Scientist: The target is carboxy-S-adenosyl-L-methionine synthase from Gammaproteobacteria, with this sequence: MRNVTMNDPDDLFDRPSVPVKPFEFDADVARVFPDMVRRSVPGYAELVGLTGLIARRAVRPGTKCYDLGCSLGAVTRELLLQTPSDVAVIAVDASEAMIEGMGARLAGVPGIERLMPLCADLEAVEVSGAGLVVLNLTLQFIPPARRDALMARLRAGLVPGGMLVLAEKVEIPDAQGGRLMRTLHEDFKRANGYSELAISRKRAALERVLVPETVETHERRLRDAGFAGYSRWFQNLNFVAWVAWT

The starting design is a 92-residue minibinder: MDEFYKLLLELLSENLEIFKEMVEGIFSSEKSKEFGDKLFEIVKNKDLESFKKMLDESDFALLIVASVVFLENDPEQEEIKGELEEIYFSMY

The two are predicted to dock like this:
């Protein structure tokens, strides 16, 4: 929530006493949004479900779980279902619409009383007492120059025995293998897409907009943050997930 | 993300007539109408900085999905719908 001030010309006509909620979920958006994620990420349901199983094994009573960049709460739901009754599940997203939509979508889920939604920039959240931190396809939206510091801060917020789950699209360094994985991922998306008509030469420009990091870069980042170890437990085309432990 | 904002802004500003309809449909409640009107003016003026300021990454994704939903059964707008979907799919 932003305090009203008079020292910024853009604020002169802005008098919010309550945060503005620009999007309101209706049934069609709530239906389509999770479907578009699933159609974009190969193995998405498995990635989410196995994250829940990791949480069941990793999260001890009395600790917290953080779902950073929770969106509509696919991972959050798994954390509620899989973790002990005295574990708070802190679900963070900067969008008020996502936080509200998640709450509505998860209504009635066992453990819902443990959900602590937080509308905030994830880089501003102080993580502490954490048995598990999840970055599920979230780190890619943080500028590369800030990713190392974020990872180190998240590592510092974990209790002894706590873990971090990281899932990311990766770049394959081998030119032939990289080209093949990108092509197969594009084929996956087109096979599951709503529209066949938007075949565009703009594709090449779009492919250069988000440049994934390599497996080696992510693993270096985990080591430099001070994790005692890590393991890859998921790969589907050019999507990879790790678990890292303290 | 800057490039995704640029691409979406360009697409929407090249299609202002249908974008006006989308904004009126998506932001139709009393609480959201002012936001939609402001968003339309930002896009009409190609104001990238205000566009980025107004939409965090999750709101950006939500705008695309809501626009796809709005256009779901409009065959005249299949090209724009497809371009919206391509931007979304390129984020992953």
């Amino acid at each position: 929530m932003r305090n009203v001030t008079m020292n910024d010309p853009d604020d002169l006509f802005d008098r919010p006493s309550v945060p503005v909620k620009p999007f309101e979920f209706d049934a069609d958006v709530a239906r389509v949004f999770p479907d578009m994620v699933r159609r974009s990420v190969p193995g998405y349901a498995e990635l989410v479900g196995l994250t829940g199983l990791i949480a069941r094994r990793a999260v001890r009573p009395g600790t917290k779980c953080y779902d950073l960049g929770c969106s509509l709460g696919a991972v959050t739901r798994e954390l509620l279902l899989q973790t002990p009754s005295d574990v708070a599940v802190i679900a963070v997203d900067a969008s008020e619409a996502m936080i509200e939509g998640m709450g509505a979508r998860l209504a009635g889920v066992p453990g819902i009383e443990r959900l602590m939604p937080l509308c905030a920039d994830l880089e501003a959240v102080e993580v502490s007492g954490a048995g598990l931190v999840v970055l599920n396809l979230t780190l890619q939206f943080i500028p590369p120059a800030r990713r190392d510091a974020l990872m180190a801060r998240l590592r510092a917020g974990l209790v002894p025995g706590g873990m971090l789950v990281l899932a990311e699209k990766v770049e394959i360094p081998d030119a032939q293998g990289g080209r093949l994985m990108r092509t197969l991922h594009e084929d996956f998306k087109r096979a599951n897409g709503y529209s066949e008509l938007a075949i565009s030469r703009k594709r090449a420009a779009l492919e250069r907009v988000l440049v994934p990091e390599t497996v080696e870069t992510h693993e270096r980042r985990l080591r430099d943050a001070g994790f005692a170890g890590y393991s890859r437990w998921f790969q589907n085309l050019n999507f990879v997930a790790w678990v890292a432990w303290t | 993300m800057d490039e995704f904002y640029k691409l979406l802004l360009e697409l929407l500003s090249e299609n202002l007539e249908i974008f006006k309809e989308m904004v009126e449909g998506i932001f139709s409640s009393e609480k959201s109408k002012e936001f939609g009107d402001k968003l339309f003016e930002i896009v009409k003026n190609k104001d990238l900085e205000s566009f980025k300021k107004m939409l965090d990454e999750s709101d950006f994704a939500l705008l695309i999905v809501a626009s796809v939903v709005f256009l779901e059964n409009d065959p005249e707008q299949e090209e724009i719908k497809g371009e919206l979907e391509e931007i979304y799919f390129s984020m992953y």

Where does it sit?

Colleague: On a largely helical site. The target offers nonpolar side chains such as F23, F33, M36 and L206, alongside polar ones such as D93, S95 and K169. Every structure and binding outcome here is predicted rather than measured. Each design is compared with the incumbent, the best so far, and a mutation carries forward only if it improves on it.

Scientist: Would E83A tighten or loosen the grip on the target?

Colleague: Neither, the predictions suggest. The binder's E83, in helix 6, only grazes target K202, and alanine makes no lasting contact, so there seems little to lose.

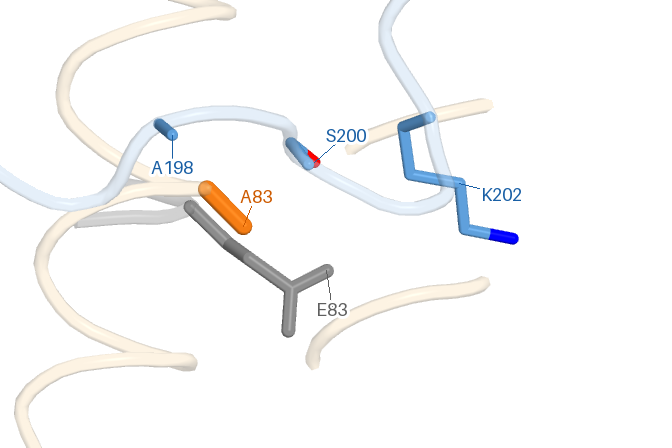
E83A beside target A198, S200 and K202, with the old side chain gray, the new one orange and target residues blue. These views use one predicted model apiece and draw its polar contacts as dashes; the text counts only contacts that most of the models share.

Scientist: Is F35V worse at binding than the incumbent?

Colleague: No, they're predicted to be comparable. In binder helix 3, phenylalanine rests against target P22, while valine meets V20 and K21 instead. Binder E86 also loses its salt bridge to target R203, without evident cost.

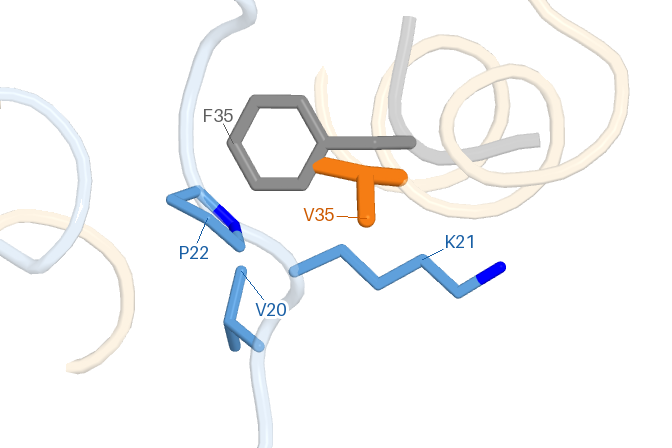
F35V with target V20, K21 and P22.

Scientist: How would you rate E85T?

Colleague: Harmful to predicted binding. The binder's E85, in helix 6, lies against target Y194, and with threonine the binder has no reliable placement. A short, beta-branched residue may lack the reach or suit the helix poorly.

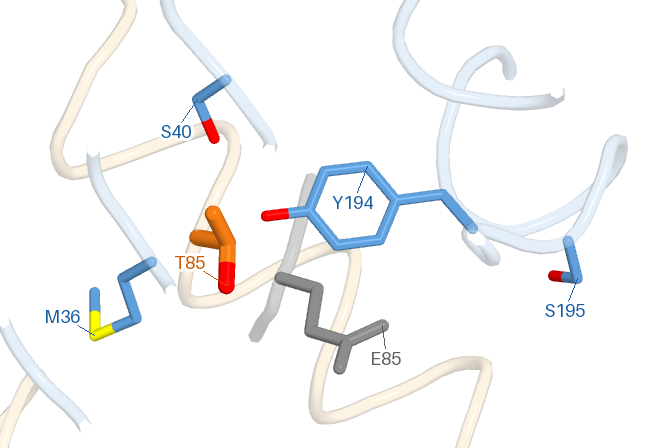
E85T with target M36, S40, Y194 and S195.

Scientist: What does F27K do to binding?

Colleague: It is expected to stay about the same. Binder F27 reaches from a loop to target P22 and F23, whereas lysine finds no steady partner. That ring's packing appears dispensable.

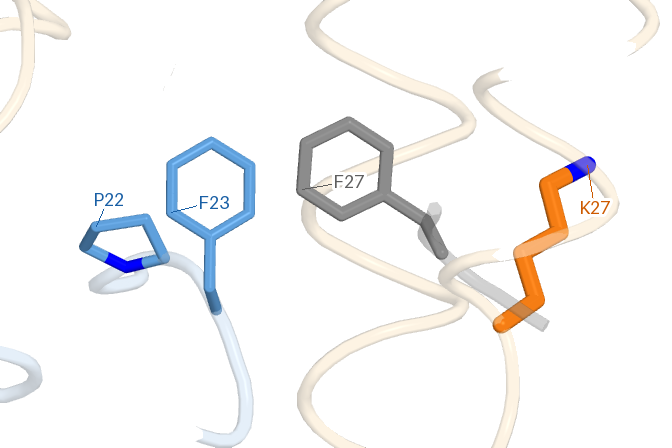
F27K beside target P22 and F23.

Scientist: Does E83D tighten the grip or loosen it?

Colleague: Likely neither, as modelled. Aspartate settles against target K202, which glutamate only brushed. With alanine also neutral, this binder position seems to need neither length nor charge.

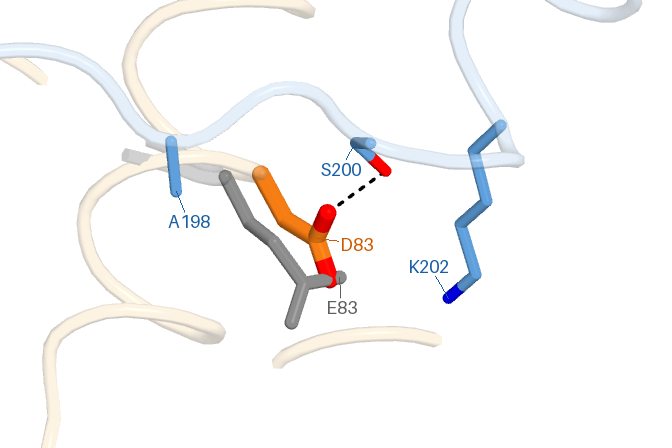
E83D near target A198, S200 and K202.

Scientist: Does D56T bind worse than the incumbent?

Colleague: No, it's predicted to bind better, and it becomes the incumbent. In a binder loop, D56 touches target A94 and S95 and hydrogen-bonds to the S95 backbone. Threonine keeps only the A94 contact. Shedding a negative charge near target D93 may outweigh the lost hydrogen bond.

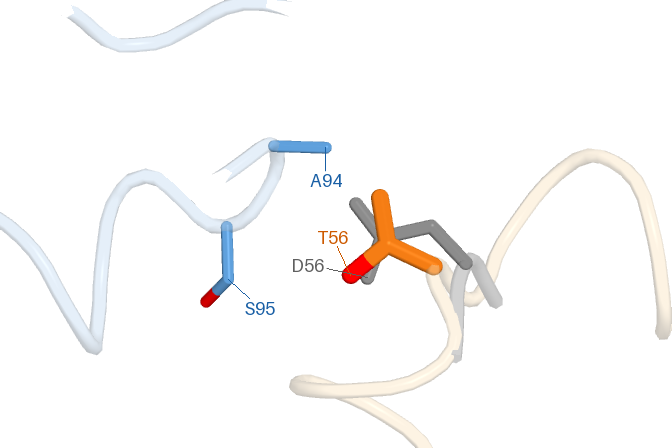
D56T with target A94 and S95.

Scientist: How does I26F rate?

Colleague: Most likely neutral, by prediction. In binder helix 2, isoleucine skims target F23 and phenylalanine skims target E24. Neither engages closely, which may be why the extra bulk earns nothing.

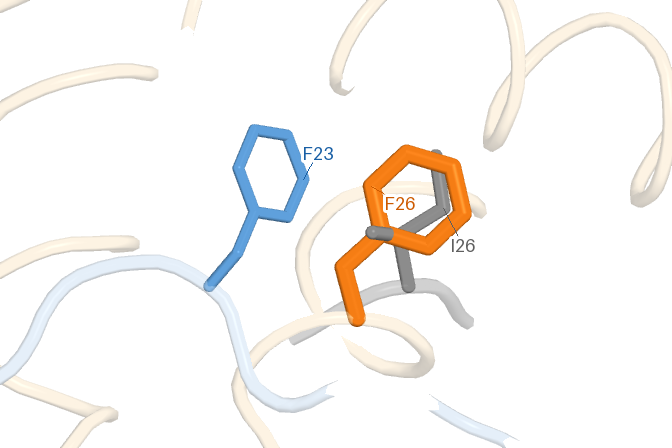
I26F beside target F23.

Scientist: What consequence does K31E have?

Colleague: Essentially none for computed binding. The binder's loop lysine lies against target E24, and glutamate puts a like charge there. Repulsion would be a reasonable guess, but water or loop movement may soften it.

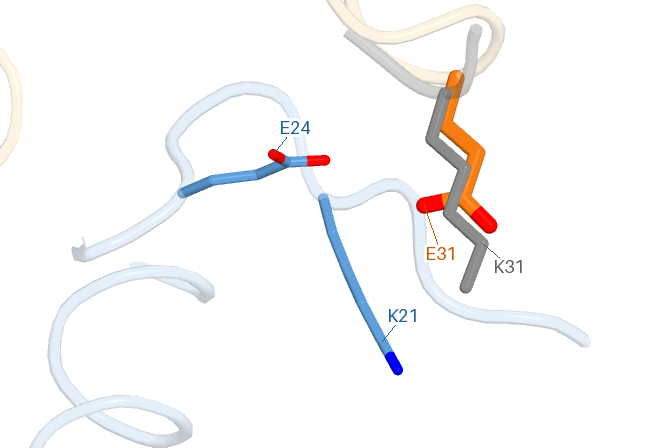
K31E with target K21 and E24.

Scientist: Would I26R strengthen or weaken the hold?

Colleague: Neither is expected. Arginine trades a glancing touch on target F23 for a salt bridge with target D26. Meanwhile, binder L62 loses target F25 and binder V65 loses target M36, so gains and losses may cancel.

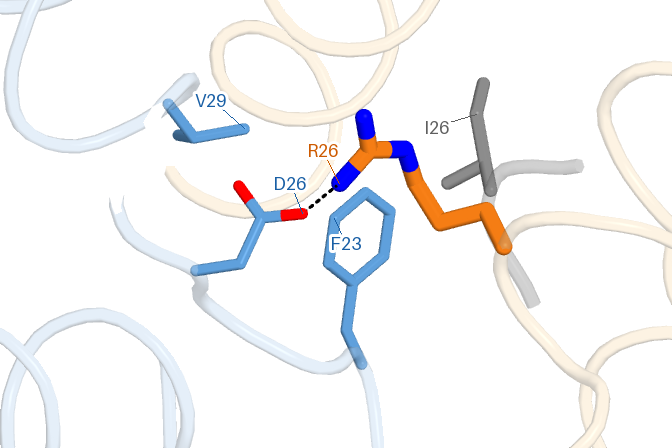
I26R with target F23, D26 and V29.

Scientist: Is the D59Q design worse than the incumbent?

Colleague: Yes, far worse in the predictions. Binder D59, in helix 5, nestles against target F23 and S95 and hydrogen-bonds to S95. With glutamine, no dependable binding arrangement emerges. Perhaps the longer, neutral side chain cannot reproduce that bond in the available space.

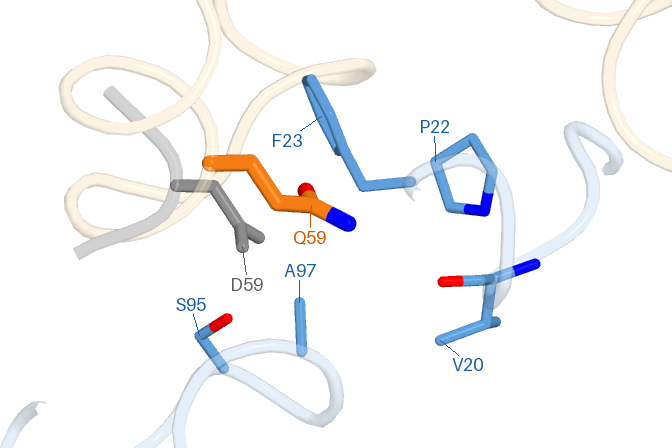
D59Q among target V20, P22, F23, S95 and A97.

Scientist: What is your rating of Y92K?

Colleague: Very harmful to modelled binding. The binder's terminal tyrosine contacts target S40, V41 and L137, with a backbone hydrogen bond to target K169. The lysine design cannot be placed with confidence. Presumably this partly nonpolar spot suits a ring better than a flexible, charged chain.

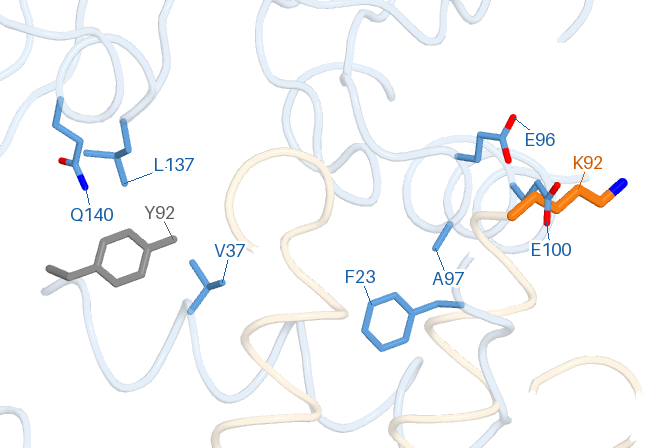
Y92K laid onto the earlier design's pose, with target residues including V37, L137 and Q140.

Scientist: How does K38T affect binding?

Colleague: The prediction is about unchanged. Binder K38, in helix 3, hardly reaches target S17 and V18, and threonine has no stable contact. The position looks peripheral.

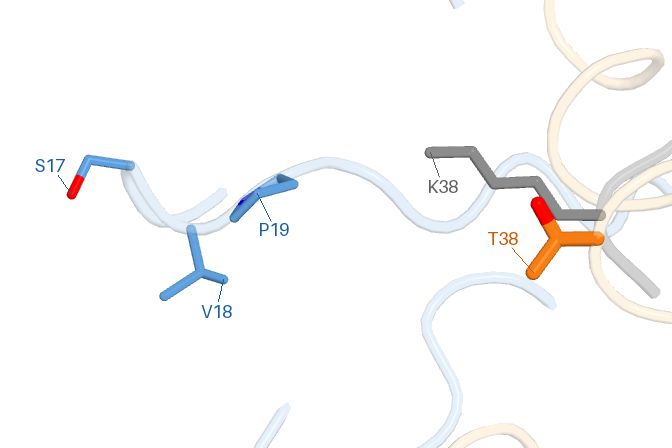
K38T near target S17, V18 and P19.

Scientist: Would Y88F tighten or loosen the grip?

Colleague: Tighten it, according to the predictions, so the incumbent is now D56T/Y88F. In binder helix 6, tyrosine leans on target M36, while phenylalanine reaches F33 and V37 as well. Binder V65 also picks up target V29, and binder Y92 picks up target V37. Burying an unpaired hydroxyl is costly, so removing it plausibly lets the ring settle into this hydrophobic patch.

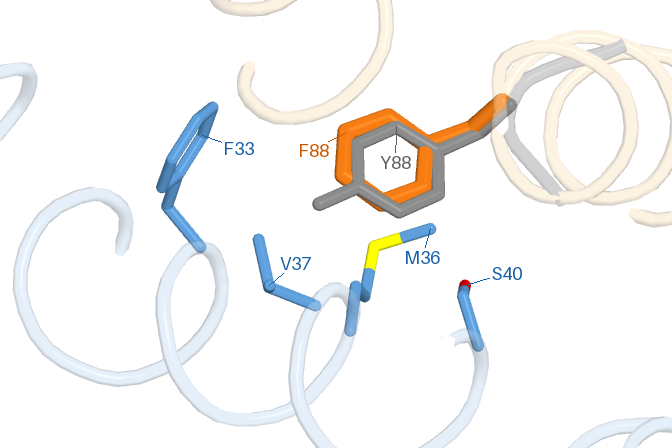
Y88F with target F33, M36, V37 and S40.

Scientist: Is M54L a worse binder than that?

Colleague: No, it's computed to be better, and it joins the incumbent. Neither methionine nor leucine at this position in binder helix 4 steadily touches the target. However, binder L55 now meets target F23, and binder D59 gains packing against target S95. The benefit may be indirect, with leucine helping to position its neighbours.

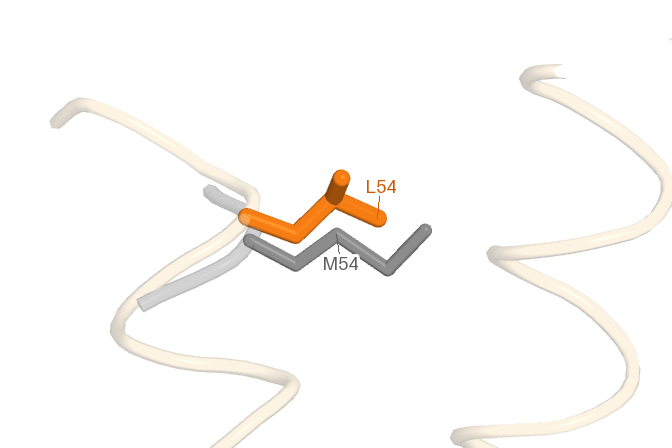
M54L, with no target residue close enough to be drawn.

Scientist: How would you judge T56N?

Colleague: Neutral, the predictions suggest, so threonine stays. Asparagine keeps the contact with target A94 and adds a hydrogen bond to its backbone, while binder L55 and D59 lose target F23. Two uncharged residues doing similarly well fits the idea that aspartate's charge was the liability.

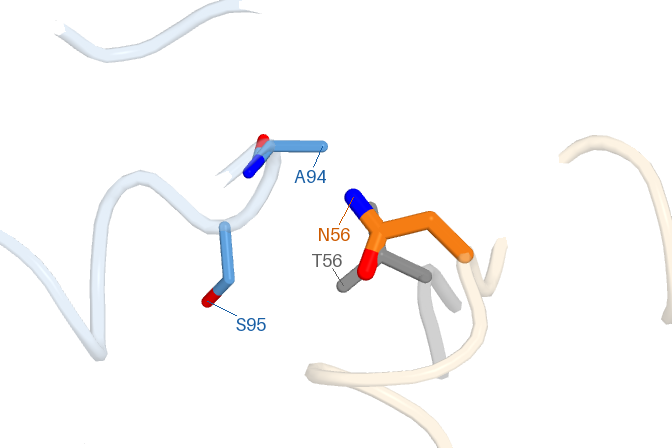
T56N beside target A94 and S95.

Scientist: What happens to binding with V65I?

Colleague: It is predicted to weaken. In binder helix 5, both side chains contact target V29, V32, F33 and M36. With isoleucine, though, the binder shifts, and its L55 and D59 come away from target F23. The spot may already be too snug for added bulk.

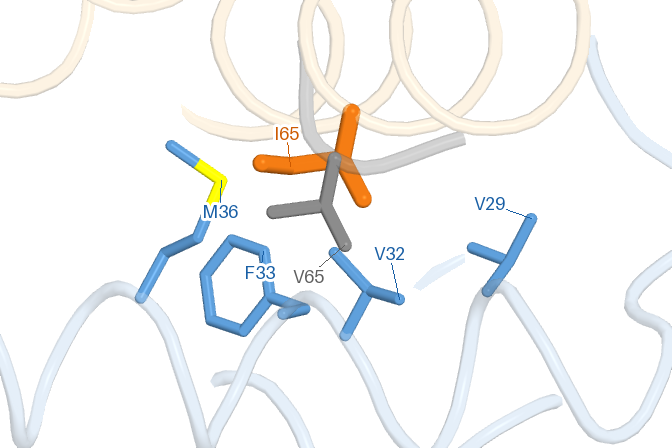
V65I among target V29, V32, F33 and M36.

Scientist: Is the grip tighter or looser with E57I?

Colleague: Probably neither, as computed. Glutamate and isoleucine both rest against target F141 from binder helix 5, and making that contact more hydrophobic brings no clear advantage.

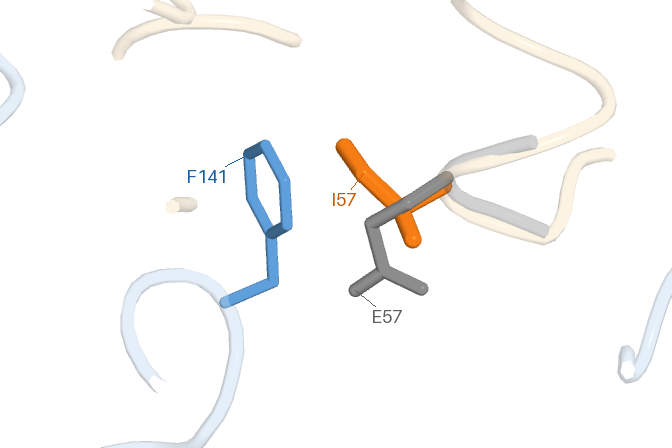
E57I beside target F141.

Scientist: Is L55M worse at binding than the incumbent?

Colleague: Yes, it's expected to be worse. The binder's loop leucine sits against target F23, but methionine holds no steady contact, and binder D59 loses its packing against target S95. The more flexible chain may fail to keep this region seated.

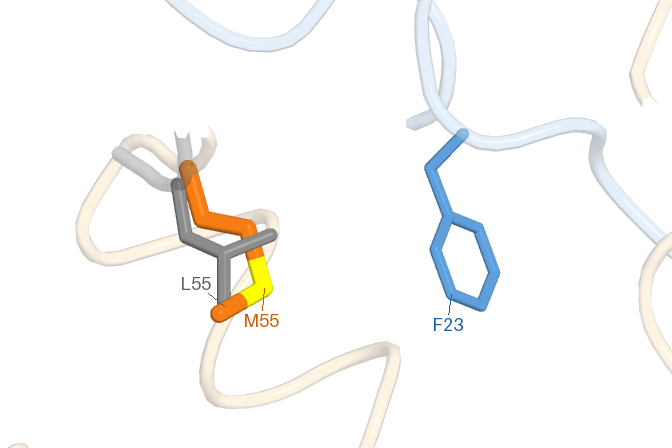
L55M beside target F23.

Scientist: Which design comes out best overall?

Colleague: M54L/D56T/Y88F, which has a confidently modelled interface and is predicted to bind far better than the start: MDEFYKLLLELLSENLEIFKEMVEGIFSSEKSKEFGDKLFEIVKNKDLESFKKLLTESDFALLIVASVVFLENDPEQEEIKGELEEIFFSMY

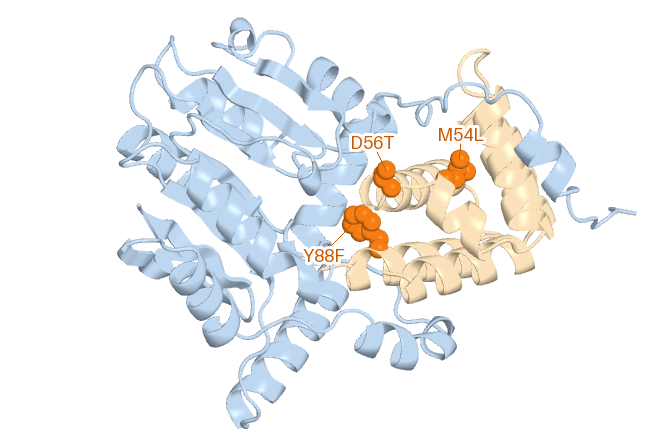
The whole final complex, with the target pale blue, the binder pale orange and the side chains changed by M54L/D56T/Y88F as orange spheres.

Scientist: So what does this target want from a binder?

Colleague: The predictions favor closely fitted nonpolar side chains against the target's F33 and M36, namely phenylalanine at binder position 88 and valine at 65. Around target F23, A94 and S95, they favor a binder with leucines at 54 and 55, uncharged threonine or asparagine at 56, and a hydrogen-bonding aspartate at 59. They also favor keeping the binder's E85 and aromatic Y92. Binder helix 1 covers target L206, V209 and L210, though no mutation probes its importance.

The binder substitutions to avoid are glutamine at 59 and lysine at 92 above all, followed by threonine at 85, isoleucine at 65 and methionine at 55. Binder positions 26, 27, 31, 35, 38, 57 and 83 tolerate the mutations tried, but even a new salt bridge among them brings no predicted gain. Fit at the heart of the interface appears to matter more than extra contacts at its edge.